The target was an SCP domain-containing protein from Planctomycetaceae, possibly a single domain of the full protein. The site of interest took in its N-terminal stretch, strands near its C-terminus, and nearby helices and loops.

Target sequence: MTRMKLRGMVLSLFGCAVLFMGAESGTESKPLTEYKLIQQMYASATNHRARSGMFAQQLDEDLCRQAQAWANNMANRNMMYHGGGEQVVGRGYGSPEACVQGWINSPGHRMWVLGGNGRCGFGVQRSWSGQWYYAGVFR

The starting design was a 73-residue minibinder: DAVPFDIDYDADDPVDRRIVRRILRLQRRFGDPPRGDAHAERIYIDLVAALLLRAHGERELAARILAAVDAAD

Co-folded model of the target and the binder:
Amino acid sequence: MTRMKLRGMVLSLFGCAVLFMGAESGTESKPLTEYKLIQQMYASATNHRARSGMFAQQLDEDLCRQAQAWANNMANRNMMYHGGGEQVVGRGYGSPEACVQGWINSPGHRMWVLGGNGRCGFGVQRSWSGQWYYAGVFR
Amino acid sequence: DAVPFDIDYDADDPVDRRIVRRILRLQRRFGDPPRGDAHAERIYIDLVAALLLRAHGERELAARILAAVDAAD
């Protein structure tokens, strides 16, 4: 087995998320960590962690960008798919809190949301059909 | 705008090699990330997603994406 790394750039609906949240021409967009829906996911996850005796994770802008890019990709395809370990995804929940609770209710997802990683990031996007897609990334 | 990715792959795996080769071809033809051709842009995003999913052990989901890409291509 020969492990290699592929590096590059991918267009995401990050710009669309910024436009959706009222940013103009791309020069004054606020960080993803400050977006209400992402903050709601973070607050819900942190509350669940506190009830389990776990420290609060750091909400990380780079991880939010990764999570948001994944949520945008799922929304663009109107299809849920998982990127593997250190990532959770959700579809169809009516709120950030409902999505996080759904992850907590699933042992495979719970291990990341309530895990020992110090940083987290979340993404949330609505597709053209009105469906909600969620992603979380933990490091 | 554009988001960086950094994905581990197995250079000895023919599926990974094929995905990587297709990504690199699109980058050479249309830029990194590809721009100016809506079909190429969609194919590229799916190829990157499939490689990422494979890197995380999600081979079945990646195969579904690759099948859709091949059907559209």
């Amino acid at each position: 087995m020969t492990r290699m790394k592929l590096r590059g750039m991918v267009l995401s609906l990050f710009g669309c998320a910024v436009l959706f949240m009222g940013a103009e021409s791309g020069t004054e967009s606020k960080p993803l960590t400050e977006y209400k829906l992402i903050q709601q996911m973070y607050a819900s996850a942190t509350n669940h962690r506190a009830r389990s005796g776990m420290f609060a994770q750091q909400l990380d802008e780079d991880l939010c960008r990764q999570a948001q890019a994944w949520a945008n990709n799922m929304a663009n395809r109107n299809m849920m798919y998982h990127g593997g370990g250190e990532q959770v995804v959700g579809r169809g929940y009516g709120s950030p809190e409902a999505c996080v609770q759904g992850w907590i209710n699933s042992p495979g997802h719970r291990m990341w949301v309530l895990g020992g990683n110090g940083r987290c990031g979340f993404g949330v996007q609505r597709s053209w059909s009105g469906q909600w897609y969620y992603a979380g990334v933990f490091r | 705008d554009a988001v960086p990715f950094d994905i581990d792959y197995d250079a000895d795996d023919p599926v990974d090699r094929r995905i990587v080769r297709r990504i690199l071809r699109l980058q050479r033809r249309f830029g990194d990330p590809p721009r100016g051709d809506a079909h190429a842009e969609r194919i590229y995003i799916d190829l990157v997603a499939a490689l990422l999913l494979r890197a995380h052990g999600e081979r079945e989901l990646a195969a579904r994406i690759l099948a859709a890409v091949d059907a559209a291509d």

Nothing was measured: all structures and effects on binding were predicted by a model. Each candidate was made from the best design so far, called the reference, and compared with it. The first reference was the starting design, which could not be placed on the target with confidence.

In the P4E/I45S/L52E/L61E candidate, predicted recognition of the target was about the same. Glu4, on the binder's strand, lay against target Met9, while the three helical replacements found no lasting partner. The reference stayed as it was.

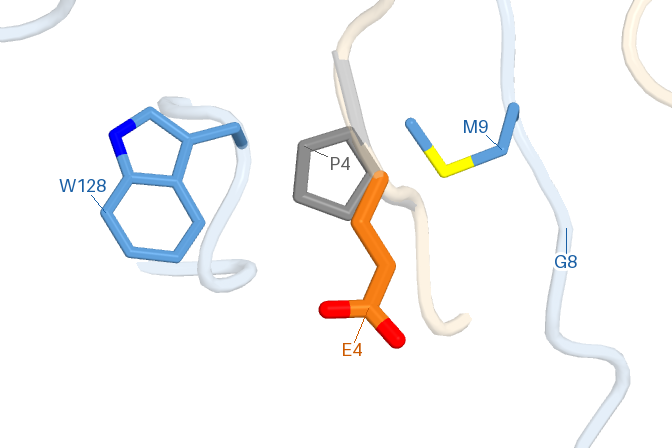
P4E with target Gly8, Met9 and Trp128, showing the old side chain in gray, the new one in orange and the target's residues in blue. Only one of the repeated predictions is pictured each time, with dashes for its possible hydrogen bonds; some don't hold up in repeat predictions, and the text doesn't count them.

I7D/D12S/D46Y was likely a setback. The replacements lay in the strand, a loop and helix 2, and with no reliable pose there were no contacts to explain the loss.

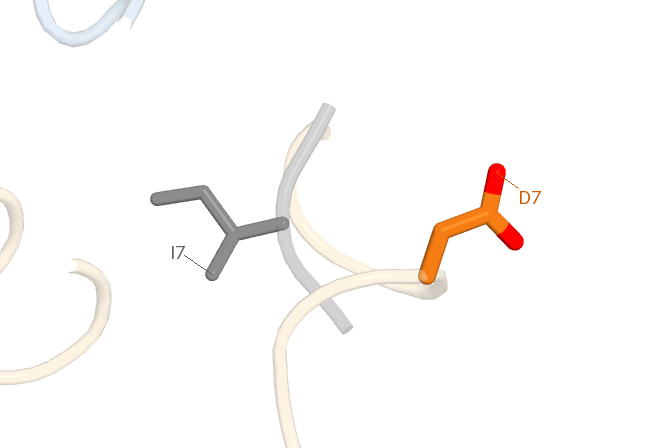
I7D, with no target residue near enough to draw.

V3D/D32P/I45G was predicted to make the design a looser binder than the reference. Its placement remained uncertain. Glycine may have destabilized helix 2, but the strand and loop replacements could equally have been responsible.

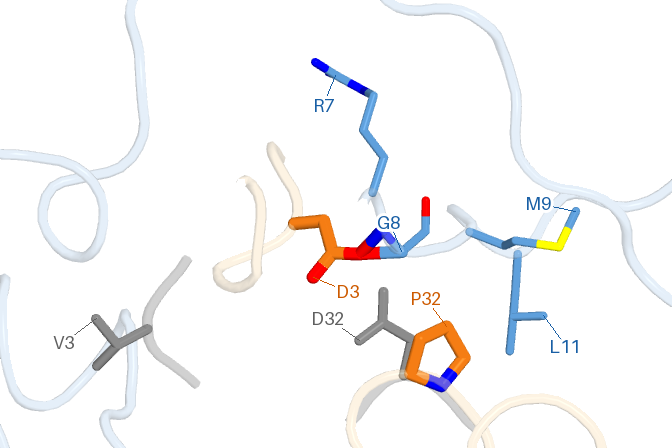
V3D/D32P with target Arg7, Gly8, Met9 and Leu11.

Introduced into the reference, V3Y/I7F/L61Y produced a predicted loss in binding. Aromatic rings replaced aliphatic side chains on the strand and helix 3, and the added bulk yielded no definite interface.

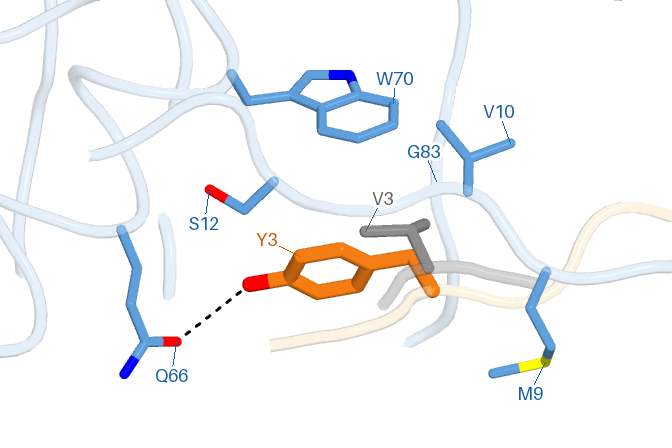
V3Y with target residues including Met9, Val10 and Ser12.

After D1A/I7N/D8T/I45L, the computed affinity was lower. The strand lost two acids and a hydrophobic side chain, while helix 2 changed conservatively. The pose was too uncertain to suggest a cause.

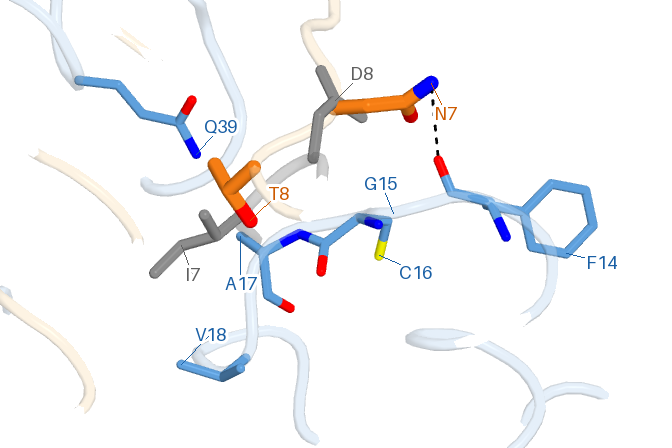
I7N/D8T with target Phe14 through Val18 and Gln39.

D8G/Y44R/L53K seemed to hurt modelled binding. It put a flexible glycine in the strand and two positive charges on helix 2, again without interpretable contacts.

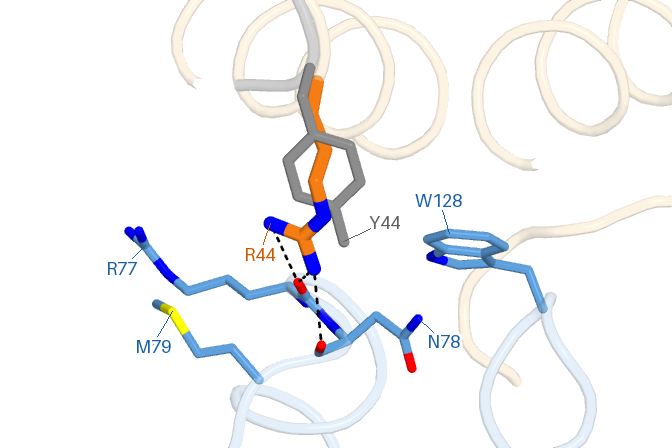
Y44R with target Arg77, Asn78, Met79 and Trp128.

In the I7L/R35S/E58S candidate, predicted recognition was poorer. Two charged loop residues became serine and the strand lost a β-branched side chain, but no dependable pose showed which mattered.

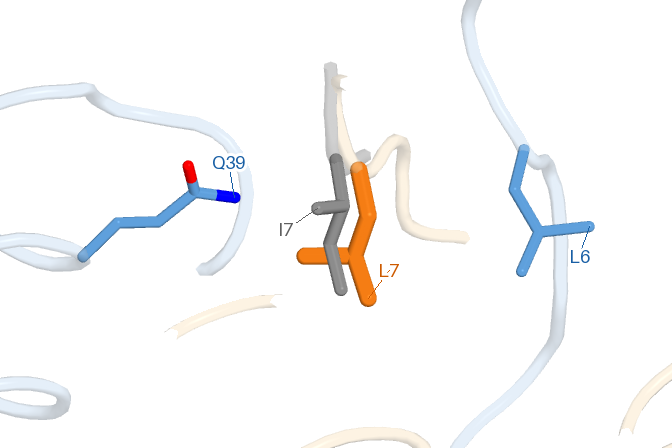
I7L with target Leu6 and Gln39.

D6I/D10I/L51V was likely a wash. Trading two strand acids for isoleucine and shortening a helix 2 side chain left the binder without a settled position.

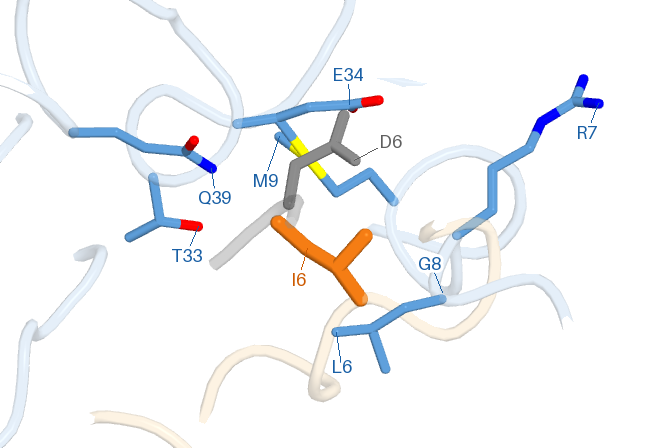
D6I with target residues including Leu6, Arg7, Gly8 and Met9.

P4E/D6E/L52E was predicted to bind neither more tightly nor more loosely. Where the reference had no defined contacts, binder Glu4 formed a salt bridge with target Arg7 and touched Met9. Binder Glu6 lay along target Lys5 and Arg7, and Glu52 on helix 2 met target Leu19. Acids seemed a reasonable match for that basic strand, but this combination brought no net gain, so the starting design remained the reference.

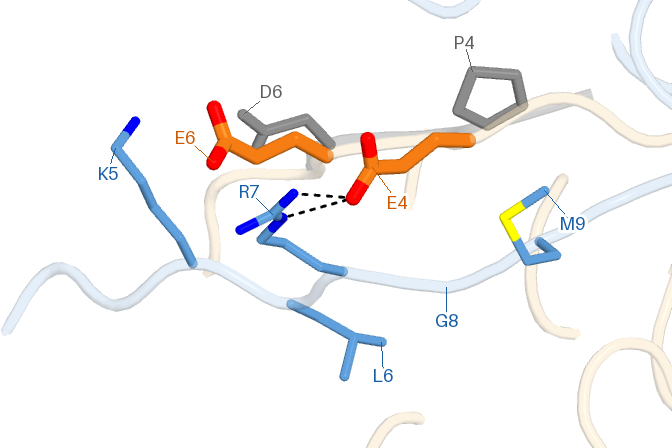
P4E/D6E with target Lys5 through Met9.

Introduced into the reference, A2G/Y44I/L61F produced no net change in predicted binding. These replacements in the strand, helix 2 and helix 3 left the pose unresolved and were not kept.

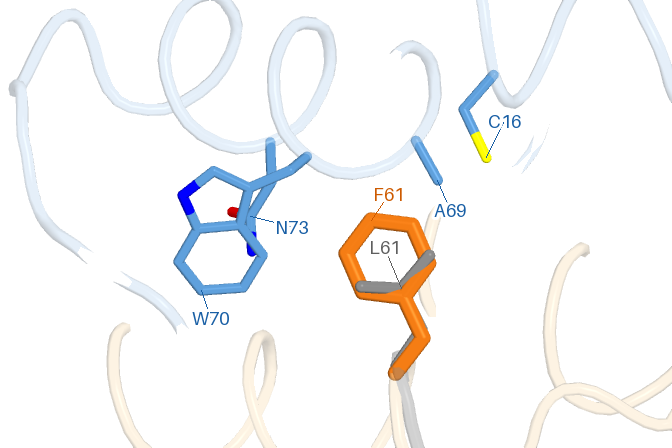
L61F with target Cys16, Ala69, Trp70 and Asn73.

After D6E/I45R/H56E, the predicted affinity was higher, and this candidate became the reference. The previously unplaced binder now formed salt bridges from Glu6 to target Lys5 and Arg7. Those side chains project from the same face of a strand, and glutamate may have reached them more easily than the shorter aspartate. Binder Arg45 and Glu56, on helix 2, made no persistent contact. Even so, D6E could not take sole credit: it was never tried alone, and P4E/D6E/L52E had carried it without benefit.

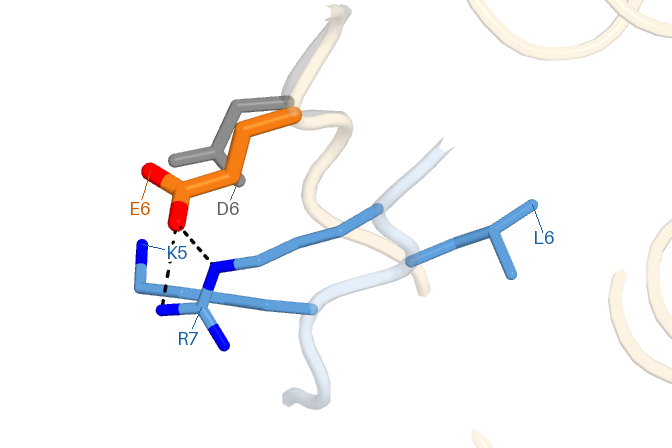
D6E with target Lys5, Leu6 and Arg7.

F5G/V20I/I23L seemed to hurt predicted binding badly. In the reference, binder Phe5 lay along target Leu6 through Val10 and shared a backbone hydrogen bond with Gly8, while binder Val20 and Ile23 on helix 1 rested against target Leu6. The candidate could no longer be placed reliably. F5G was the likeliest cause, since glycine removes the ring and favors strands poorly, though the two milder replacements were not excluded.

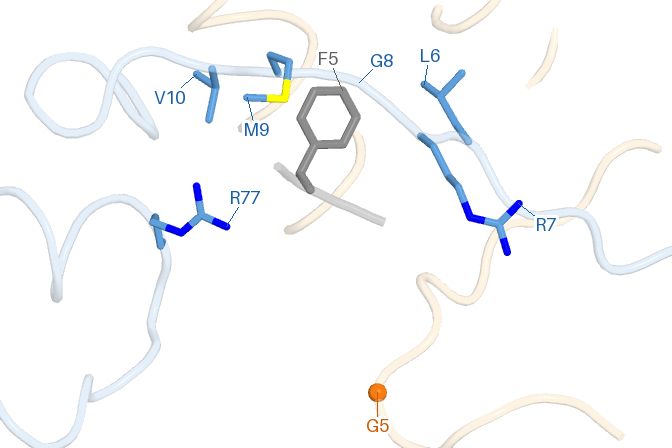
F5G with target Leu6 through Val10 and Arg77.

In the I23V/L24E/E60D/I65V candidate, predicted recognition was far better, and it became the reference. Binder Val23 and Glu24 kept their predecessors' contact with target Leu6. On helix 3, where Glu60 and Ile65 had lacked steady partners, Asp60 formed a salt bridge with target Lys30 and leaned on Tyr35, while binder Val65 only grazed target Gln125. Elsewhere, binder Ala11, Arg42 and Arg45 gained contacts with target Met4, Asn76 and Val10, respectively. This spread suggested that the whole binder had seated better, with no single replacement shown to be responsible.

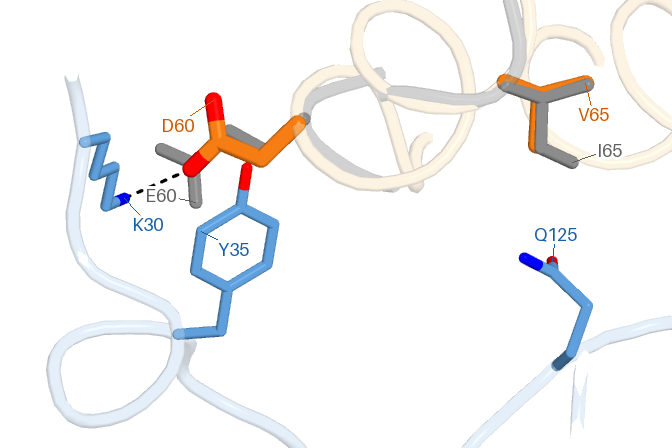
E60D/I65V with target Lys30, Tyr35 and Gln125.

R35Q/R42V/A55R was likely a large improvement, and all three replacements were kept. On helix 2, Val42 preserved the backbone hydrogen bond to target Asn76 and added contact with target Phe20, whose ring may have suited a compact nonpolar neighbor better than arginine. Binder Gln35 touched target Leu11 from its loop as arginine had, and position 55 stayed out of steady contact. Binder Ala49 also came against target Ser127. R42V offered the clearest rationale but was not isolated.

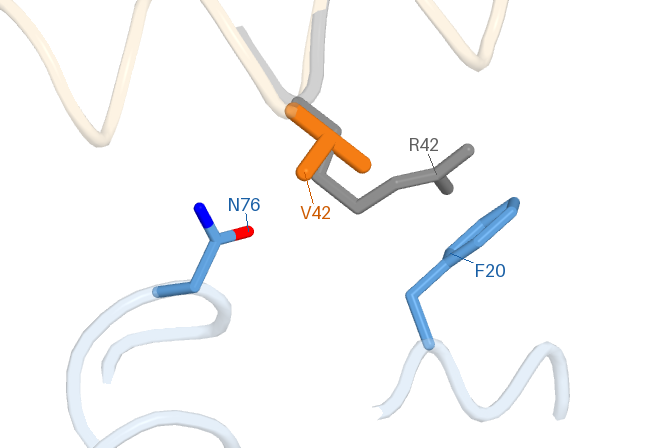
R42V with target Phe20 and Asn76.

E6Y/I7V/R45W/E56N was predicted to make a far looser binder, and its pose became uncertain. It removed the acids behind two salt bridges, from binder Glu6 to target Arg7 and from binder Glu56 to target Arg126. It also replaced binder Arg45, which had hydrogen-bonded to target Asn76 while lying against Val10 and Trp128, a role a rigid tryptophan probably could not fill. Binder Ile7 had paired with target Leu6 through its backbone, so valine there seemed the smaller disturbance.

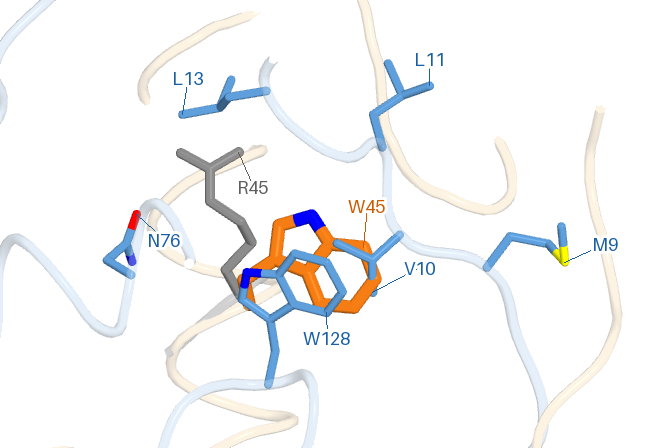
R45W with target residues including Val10, Asn76 and Trp128.

Introduced into the reference, P4E/D32E/L52E produced a large loss in computed binding and left no trustworthy pose. Binder Pro4 had rested on target Met9, and the binder's loop residue Asp32 had hydrogen-bonded to that methionine's backbone. Binder Leu52 had nestled against target Arg126 and Trp128. Charge at those packing positions, or a longer loop side chain, may have spoiled the fit. P4E and L52E had appeared in neutral candidates earlier, but that reference had no defined interface to lose, so the blame could not be assigned to D32E.

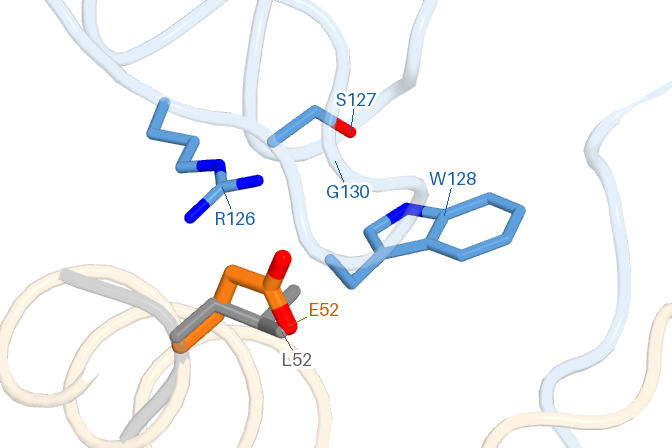
L52E with target Arg126, Ser127, Trp128 and Gly130.

The best design carried D6E/I23V/L24E/R35Q/R42V/I45R/A55R/H56E/E60D/I65V. It had a confidently modelled interface and was predicted to bind far better than the start.

Final sequence: DAVPFEIDYDADDPVDRRIVRRVERLQRRFGDPPQGDAHAEVIYRDLVAALLLRREGERDLAARVLAAVDAAD

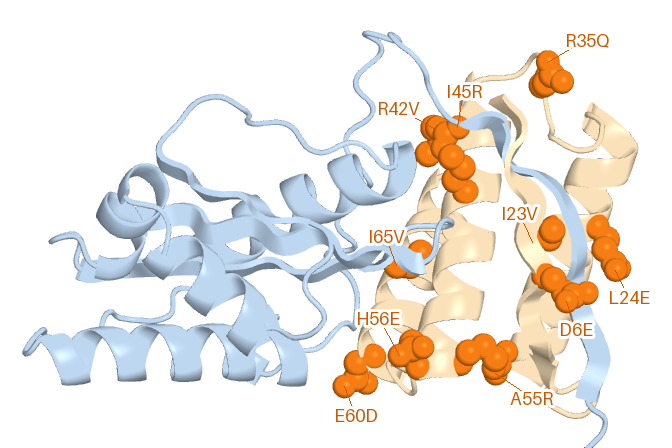
The final complex, with the target in pale blue, the binder in pale orange and side chains that differ from the start as orange spheres.

The predictions favored a binder strand paired with the target's N-terminal stretch through backbone hydrogen bonds at binder positions 1, 3, 5, 7 and 9, continuing into the loop at 11. That strand carried aromatic Phe5 and Tyr9 for packing, and acids at 6 and 8 facing target Arg7 and Lys5, while helix 1 covered target Leu6. On helix 2, the favored set was a small hydrophobic residue at 42 for target Phe20, arginine at 45 for target Asn76, leucine at 52 for target Trp128 and an acid at 56 for target Arg126. Helix 3 added aspartate at 60 beside target Lys30 and Tyr35.

The predictions disfavored combinations that put glycine at binder position 5, replaced Ile7, stripped the charges from 6, 45 and 56, or put glutamate at 4, 32 and 52 of the established interface. Because replacements always came in groups, each single-position preference remained an inference.